# Mutating a minibinder against the monooxygenase HmoA

The target was the heme-degrading monooxygenase HmoA from Bosea sp. OK403.

Target sequence: MIVTVLRSRLKPGVQDEYGPAAQRMSERARTMPGYVSHKGFVADDGERVTIVEFETEEALNQWRVDIEHREAKKRGFENFYSEFKYQICSVIRARAWLAKAPPGKAG

Starting binder sequence: GEVEKLMREYREFERLLEEAERSGETDWKLMLAAEEAWASARIILAENPDIDPGVRRKIERVLEAVEKYEQ

Computed backbone of the complex, before any changes:
Amino acid sequence: MIVTVLRSRLKPGVQDEYGPAAQRMSERARTMPGYVSHKGFVADDGERVTIVEFETEEALNQWRVDIEHREAKKRGFENFYSEFKYQICSVIRARAWLAKAPPGKAG
Amino acid sequence: GEVEKLMREYREFERLLEEAERSGETDWKLMLAAEEAWASARIILAENPDIDPGVRRKIERVLEAVEKYEQ
């Protein structure tokens, strides 16, 4: 399991253009062999974090060379981001617990 | 060709890296240059499994240098 952690901040005034572009990359990532997950978060101070998971480093490398992903990354650097940092991590240990559906969610 | 383009991308990466080391600052251009050189090198190797061994070694050195920067 490989986990990528992408941290960014947006330039002022690009939210409307960035949202659809980010959505398109999330949809593209789901089509990649070895894809596990892709989720974005926005902190209270506006910092964005995207967590992307792939089964293997080779699978991640195929995502990293994908032409649509590279074009989106270039556009992000040129037009959207005021900060961008990333880490590529291997998972040393993992456990998960999933609660039953929360009260009121099932309606 | 593709190898000439890679070497131009790599020279740009080297220039930007040297500038960042001298100034103590980095910007997105260096990060993008690293990503582009890395991707170009990997694509060439993947698409050309029988490439000349000397050329392969040159491309592998580009990968090593970019990956060291990313370490």

All structures and binding outcomes here were computed by a predictive model, and none was measured in an experiment.

## Round 1: Positions 28, 32, 38 and 43

For the binder variant combining Trp28 to Met, Leu32 to Glu, Trp38 to His and Ile43 to Trp, all in helix 2, predicted affinity declined sharply. Trp38 had rested against the target's Asn61, Arg64 and Val65, whereas the smaller histidine only hydrogen-bonded to Arg64. The other new side chains still touched the target, but the binder shifted and its Met31 lost the target's Tyr86. No single mutation could be blamed, and the starting design remained the baseline.

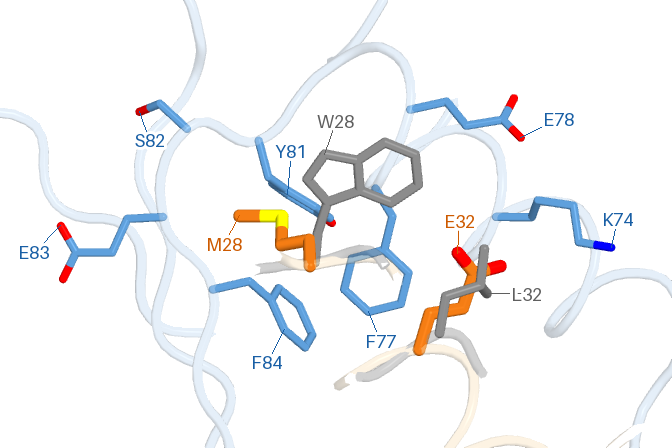
Trp28 to Met and Leu32 to Glu near target Lys74, Phe77, Glu78 and Phe84, with old side chains gray, new ones orange and target residues blue. In every panel, a dashed line is a polar contact in that particular model; a bond that most other predictions lack is treated as absent in the text.

## Round 2: Position 39

Once Ala39 to Gly was made in helix 2, the binder was predicted to grip more loosely than the baseline. The alanine methyl group had packed against the target's Arg70, while glycine only grazed Arg70 and Val65. Lost packing, and glycine's tendency to destabilize helices, may both have contributed.

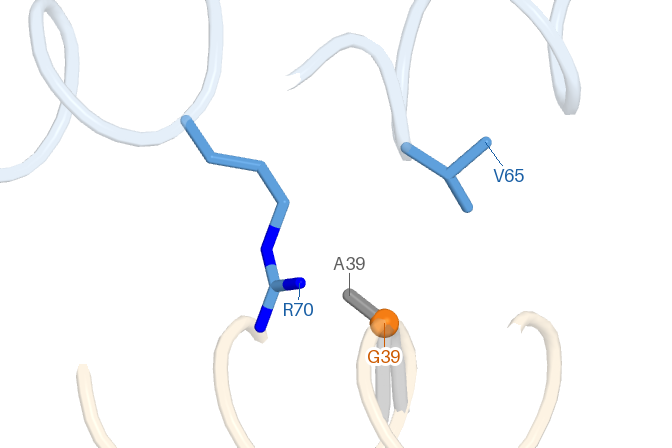
Ala39 to Gly beside target Val65 and Arg70.

## Round 3: Position 42

The model suggested that Arg42 to Trp, in helix 2, enhanced recognition of the target. Arginine had packed only against the target's Asn61, but tryptophan spread across Glu58, Asn61, Gln62 and Val65. Its broad, rigid ring probably buried more of this helical surface, where even polar side chains offer carbon atoms to pack against. Trp42 joined the baseline.

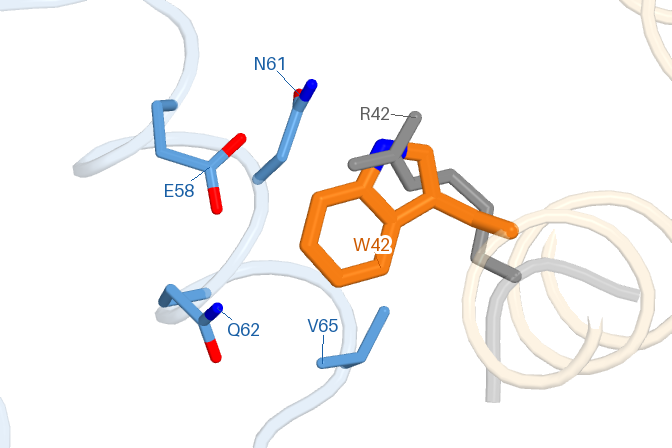
Arg42 to Trp with target Glu58, Asn61, Gln62 and Val65.

## Round 4: Position 70

For the Glu70 to Gln variant, in the binder's helix 3, computed affinity held steady. The neutral amide kept a hydrogen bond to the target's Tyr86 but gave up packing on that ring and a salt bridge to the target's Arg64. This charge pair therefore seemed dispensable, although the baseline kept Glu70.

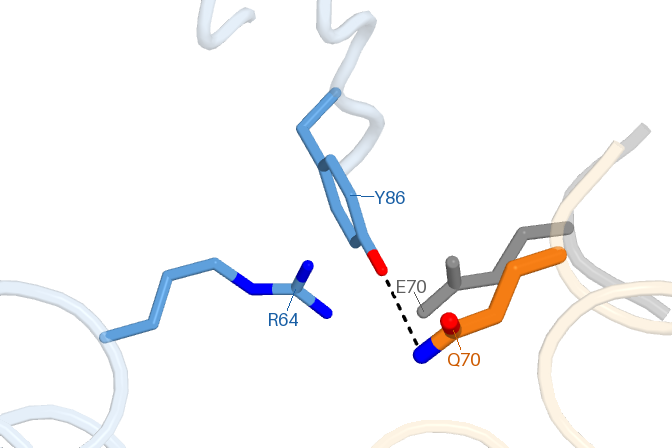
Glu70 to Gln near target Arg64 and Tyr86.

## Round 5: Positions 32, 35, 36 and 39

With Leu32 to Val, Glu35 to Asp, Glu36 to Pro and Ala39 to Glu, the binder was expected to hold the target far more loosely than the baseline did. Leu32, Glu35 and Ala39 had all touched the target, with Glu35 forming salt bridges to its Arg64 and Lys73. The variant could not be placed reliably, so its contacts were unknown. Proline, which lacks a backbone amide hydrogen, may have disrupted helix 2, but it was not tested alone.

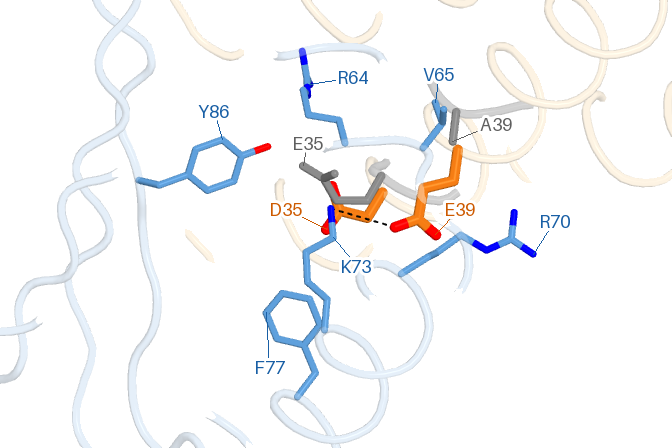
Glu35 to Asp and Ala39 to Glu with target Arg64, Arg70, Lys73 and Tyr86.

## Round 6: Position 36

Modelling indicated that Glu36 to Phe, in helix 2, hindered recognition. The glutamate had no lasting contact in the baseline, whereas phenylalanine lay against the target's Arg70, and the binder's Ala39 also reached the target's Val65. These gains did not explain the decline, and the mutation was dropped.

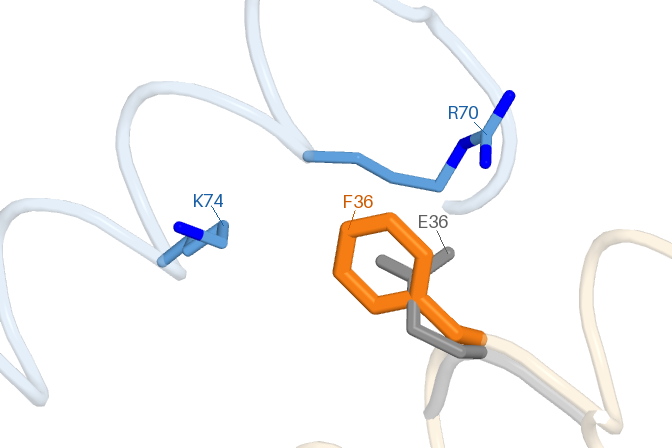
Glu36 to Phe near target Arg70 and Lys74.

## Round 7: Position 67

For the Glu67 to Arg variant, in helix 3, predicted affinity improved. Neither side chain touched the target consistently, so contacts offered no explanation. Reversing the charge might have altered longer-range electrostatics or the binder's own stability. Arg67 was carried forward alongside Trp42.

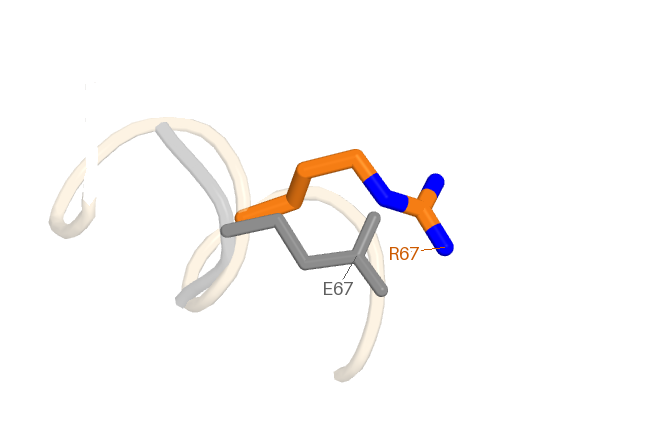
Glu67 to Arg, with no target residue close enough to draw.

## Round 8: Positions 28, 35, 39 and 43

After Trp28 to Phe, Glu35 to Asn, Ala39 to Arg and Ile43 to Val, the modelled grip was much looser than the baseline's. Phe28 and Val43 still met the target's Phe77 and Val65, respectively. However, neutral Asn35 lost the salt bridges to the target's Arg64 and Lys73, and Arg39 brought a positive charge close to the target's Arg70. The binder's Met31 and Glu70 also let go of the target's Tyr86. A poor charge match with this basic patch was a plausible cause, though the mutations were not separated.

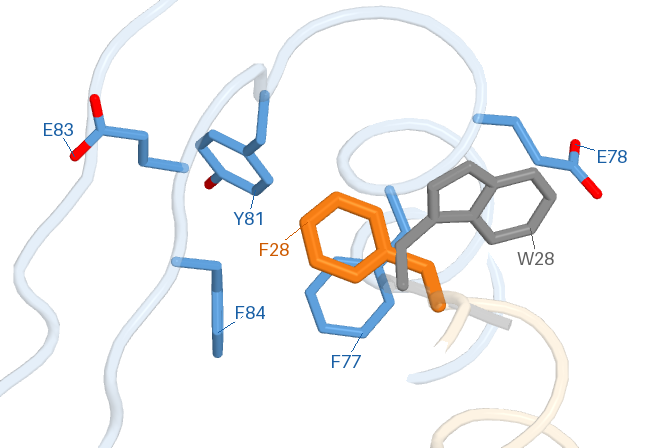
Trp28 to Phe with target Phe77, Glu78, Tyr81 and Phe84.

## Round 9: Position 47

According to the model, Glu47 to Arg left recognition about the same. Neither side chain at this helix 2 position found a stable partner on the target, and the baseline was unchanged.

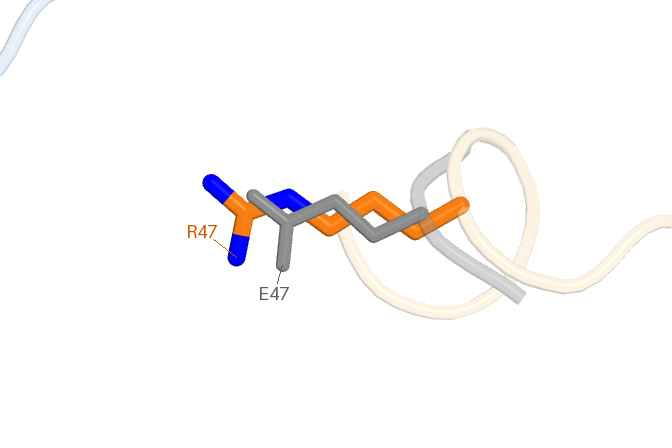
Glu47 to Arg, with no target residue within drawing range.

## Round 10: Position 35

For the Glu35 to Asp variant, expected affinity stayed level. The shorter side chain stopped packing against the target's Lys73 but preserved the salt bridges to Arg64 and Lys73, suggesting that charge mattered more than length here. The mutation was not adopted in this round.

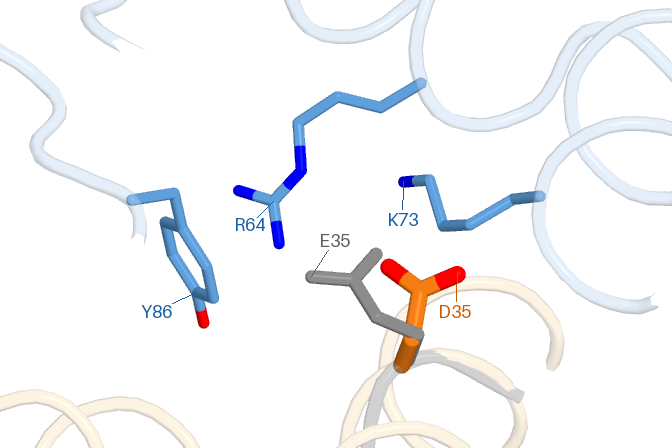
Glu35 to Asp with target Arg64, Lys73 and Tyr86.

## Round 11: Positions 35, 36, 43 and 47

Once Glu35 to Asp, Glu36 to Leu, Ile43 to Leu and Glu47 to Arg were combined, the binder was predicted to grip more tightly than the baseline. It settled into a shifted pose. Asp35 kept the salt bridges, packed against the target's Arg64 and hydrogen-bonded to its Tyr86. Where Glu36 had only brushed the target's Lys74, Leu36 covered Val65 and Arg70. Leu43 extended isoleucine's contact with the target's Val65 to Glu58 and Asn61. Arg47, at a previously idle position, formed a salt bridge with the target's Glu58 and a hydrogen bond with Gln62.

Meanwhile, the binder's Trp38 left the target's Asn61, Arg64 and Val65. Since Asp35 and Arg47 had each made little difference alone, the gain probably came from the leucines or from cooperation within the set. All four mutations entered the baseline.

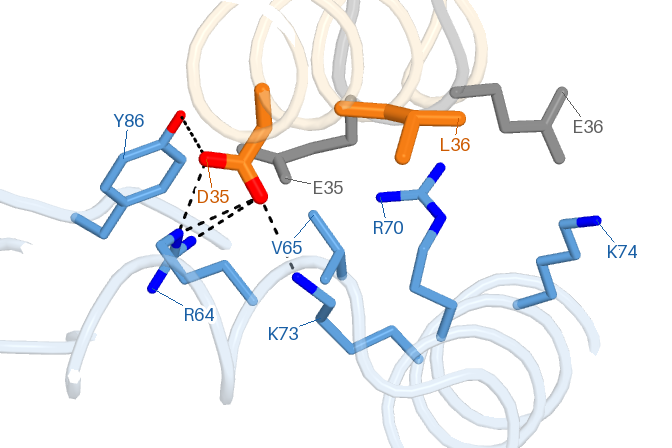
Glu35 to Asp and Glu36 to Leu with target Arg64, Val65, Arg70, Lys73 and Tyr86.

## Round 12: Position 43

The model suggested that Leu43 to Asn severely hindered recognition. Leucine had nestled against the target's Glu58, Asn61 and Val65, but asparagine scarcely reached Val65. The binder's Asp35 also lost its hydrogen bond to the target's Tyr86, and Arg47 its packing on the target's Glu58. Because asparagine is similar in size but polar, the site appeared to need leucine's nonpolar surface.

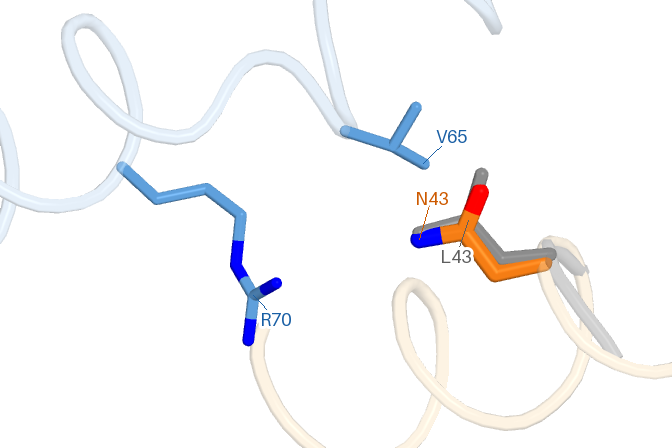
Leu43 to Asn near target Val65 and Arg70, with the old binder laid onto the new pose.

## Round 13: Position 35

For the Asp35 to Ala variant, computed affinity fell steeply. Without the carboxylate, the salt bridges to the target's Arg64 and Lys73 and the hydrogen bond to its Tyr86 disappeared. The binder shifted, and its Trp38 regained its earlier contacts, evidently without making up the loss. Asp35 thus appeared to anchor the interface.

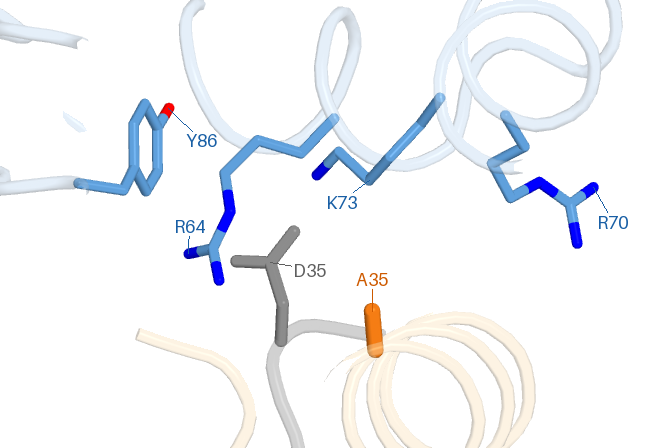
Asp35 to Ala with target Arg64, Arg70, Lys73 and Tyr86.

## Round 14: Positions 32, 35, 36 and 43

With Leu32 to Phe, Asp35 to Glu, Leu36 to Arg and Leu43 to Phe, the predicted grip was far weaker than the baseline's. The pose moved, Phe32 lacked leucine's contact with the target's Lys73, and Glu35 bridged to Lys73 alone. Arg36 and Phe43 merely skimmed the target's Arg70 and Val65, where the leucines had packed. Charge repulsion and ill-fitting rings may have contributed, but their effects could not be separated.

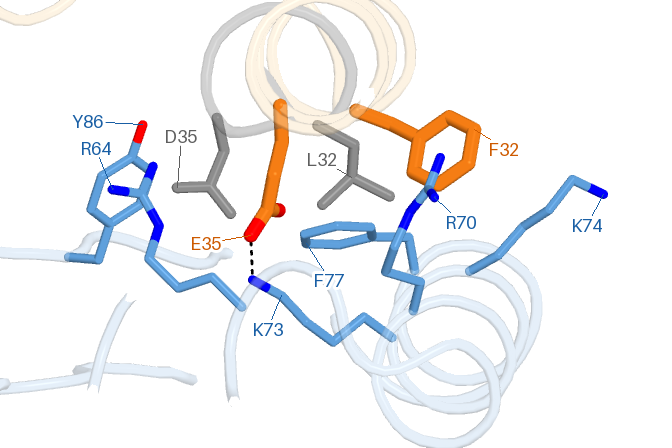
Asp35 to Glu and Leu32 to Phe with target Arg64, Lys73, Lys74 and Phe77.

## Round 15: Position 33

In the model, Ala33 to Asn had little effect on recognition. Neither residue at this helix 2 position made lasting contact with the target. The binder's Asp35 lost its hydrogen bond to the target's Tyr86, hinting that this bond mattered less than the salt bridges. Ala33 was retained.

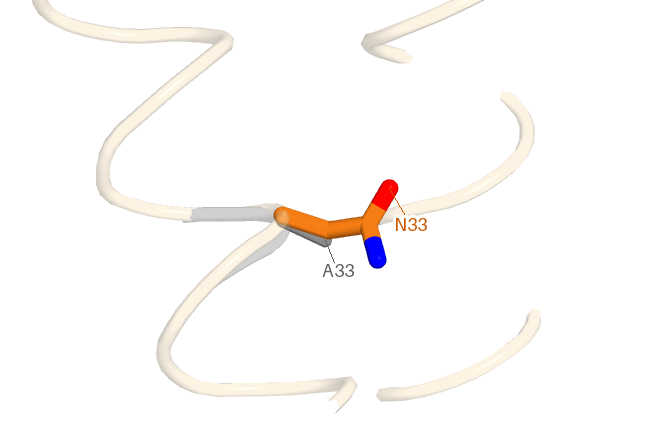
Ala33 to Asn, with no target residue near enough to show.

## Round 16: Position 32

For the Leu32 to Gly variant, predicted affinity declined. Leucine had lain against the target's Lys73, Lys74 and Phe77, whereas glycine made only glancing contact with Phe77. The aromatic ring and the lysines' hydrocarbon stems probably favored a nonpolar partner, and glycine may also have loosened helix 2.

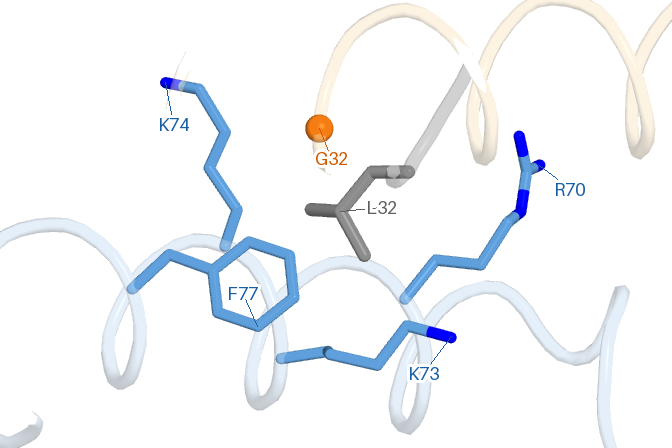
Leu32 to Gly with target Arg70, Lys73, Lys74 and Phe77.

## Round 17: Position 35

Once Asp35 to Ser was made, the binder was expected to grip far more loosely than the baseline. Serine kept none of aspartate's contacts with the target's Arg64, Lys73 and Tyr86. As with alanine, the pose shifted, and the binder's Trp28, Met31 and Leu32 each lost some packing. A small, neutral hydroxyl apparently could not replace the carboxylate.

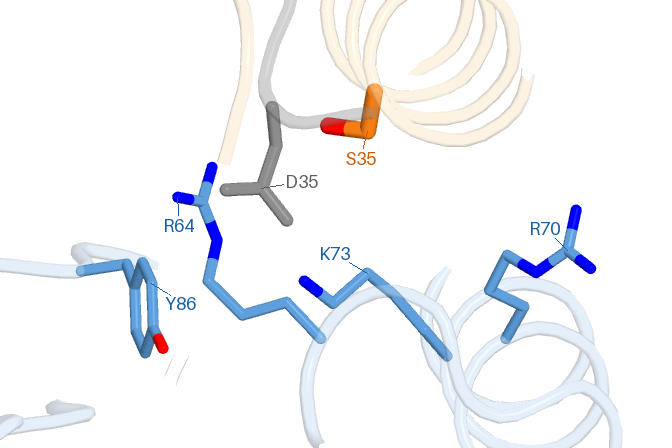
Asp35 to Ser with target Arg64, Arg70, Lys73 and Tyr86.

## The final design

The best design was the baseline established in round 11, carrying Glu35 to Asp, Glu36 to Leu, Arg42 to Trp, Ile43 to Leu, Glu47 to Arg and Glu67 to Arg. Its predicted binding was far better than the starting design's, and its interface was modelled with confidence.

Final binder sequence: GEVEKLMREYREFERLLEEAERSGETDWKLMLAADLAWASAWLILARNPDIDPGVRRKIERVLEAVRKYEQ

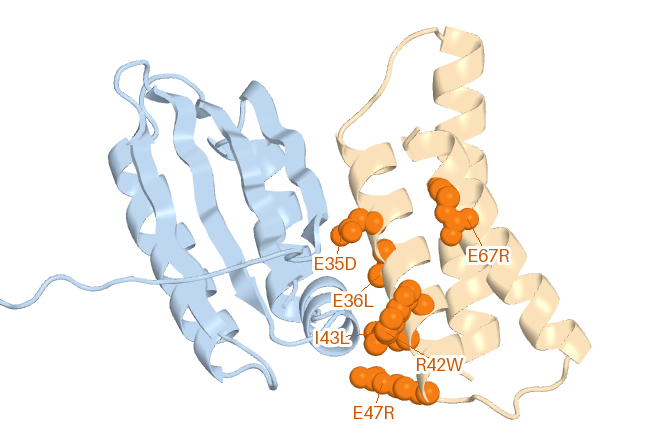
The final complex, with the target pale blue, the binder pale orange and side chains that differ from the start as orange spheres.

## What HmoA wants from a binder

The predictions favored an interface carried by helix 2, with an acidic residue at position 35 pairing with the target's Arg64 and Lys73. Glutamate and aspartate served about equally in the earlier pose, and the final pose used aspartate.

Nonpolar packing flanked this anchor. On one side, Trp28, Met31 and Leu32 gathered around the target's Phe77, although only Leu32 was tested alone. On the other, the predictions favored a broad aromatic ring at 42 and leucine at 43, against the target helix bearing Glu58, Asn61 and Val65. Leu36 over the target's Val65 and Arg70, and Arg47 opposite its Glu58, were favored as part of a combination. Arg67 helped without steady contact.

The predictions argued against alanine or serine at 35, asparagine at 43, glycine at 32 or 39, and phenylalanine at 36. Proline within helix 2 and positive charges beside the target's Arg70 also looked worth avoiding, though that evidence came only from combined mutations.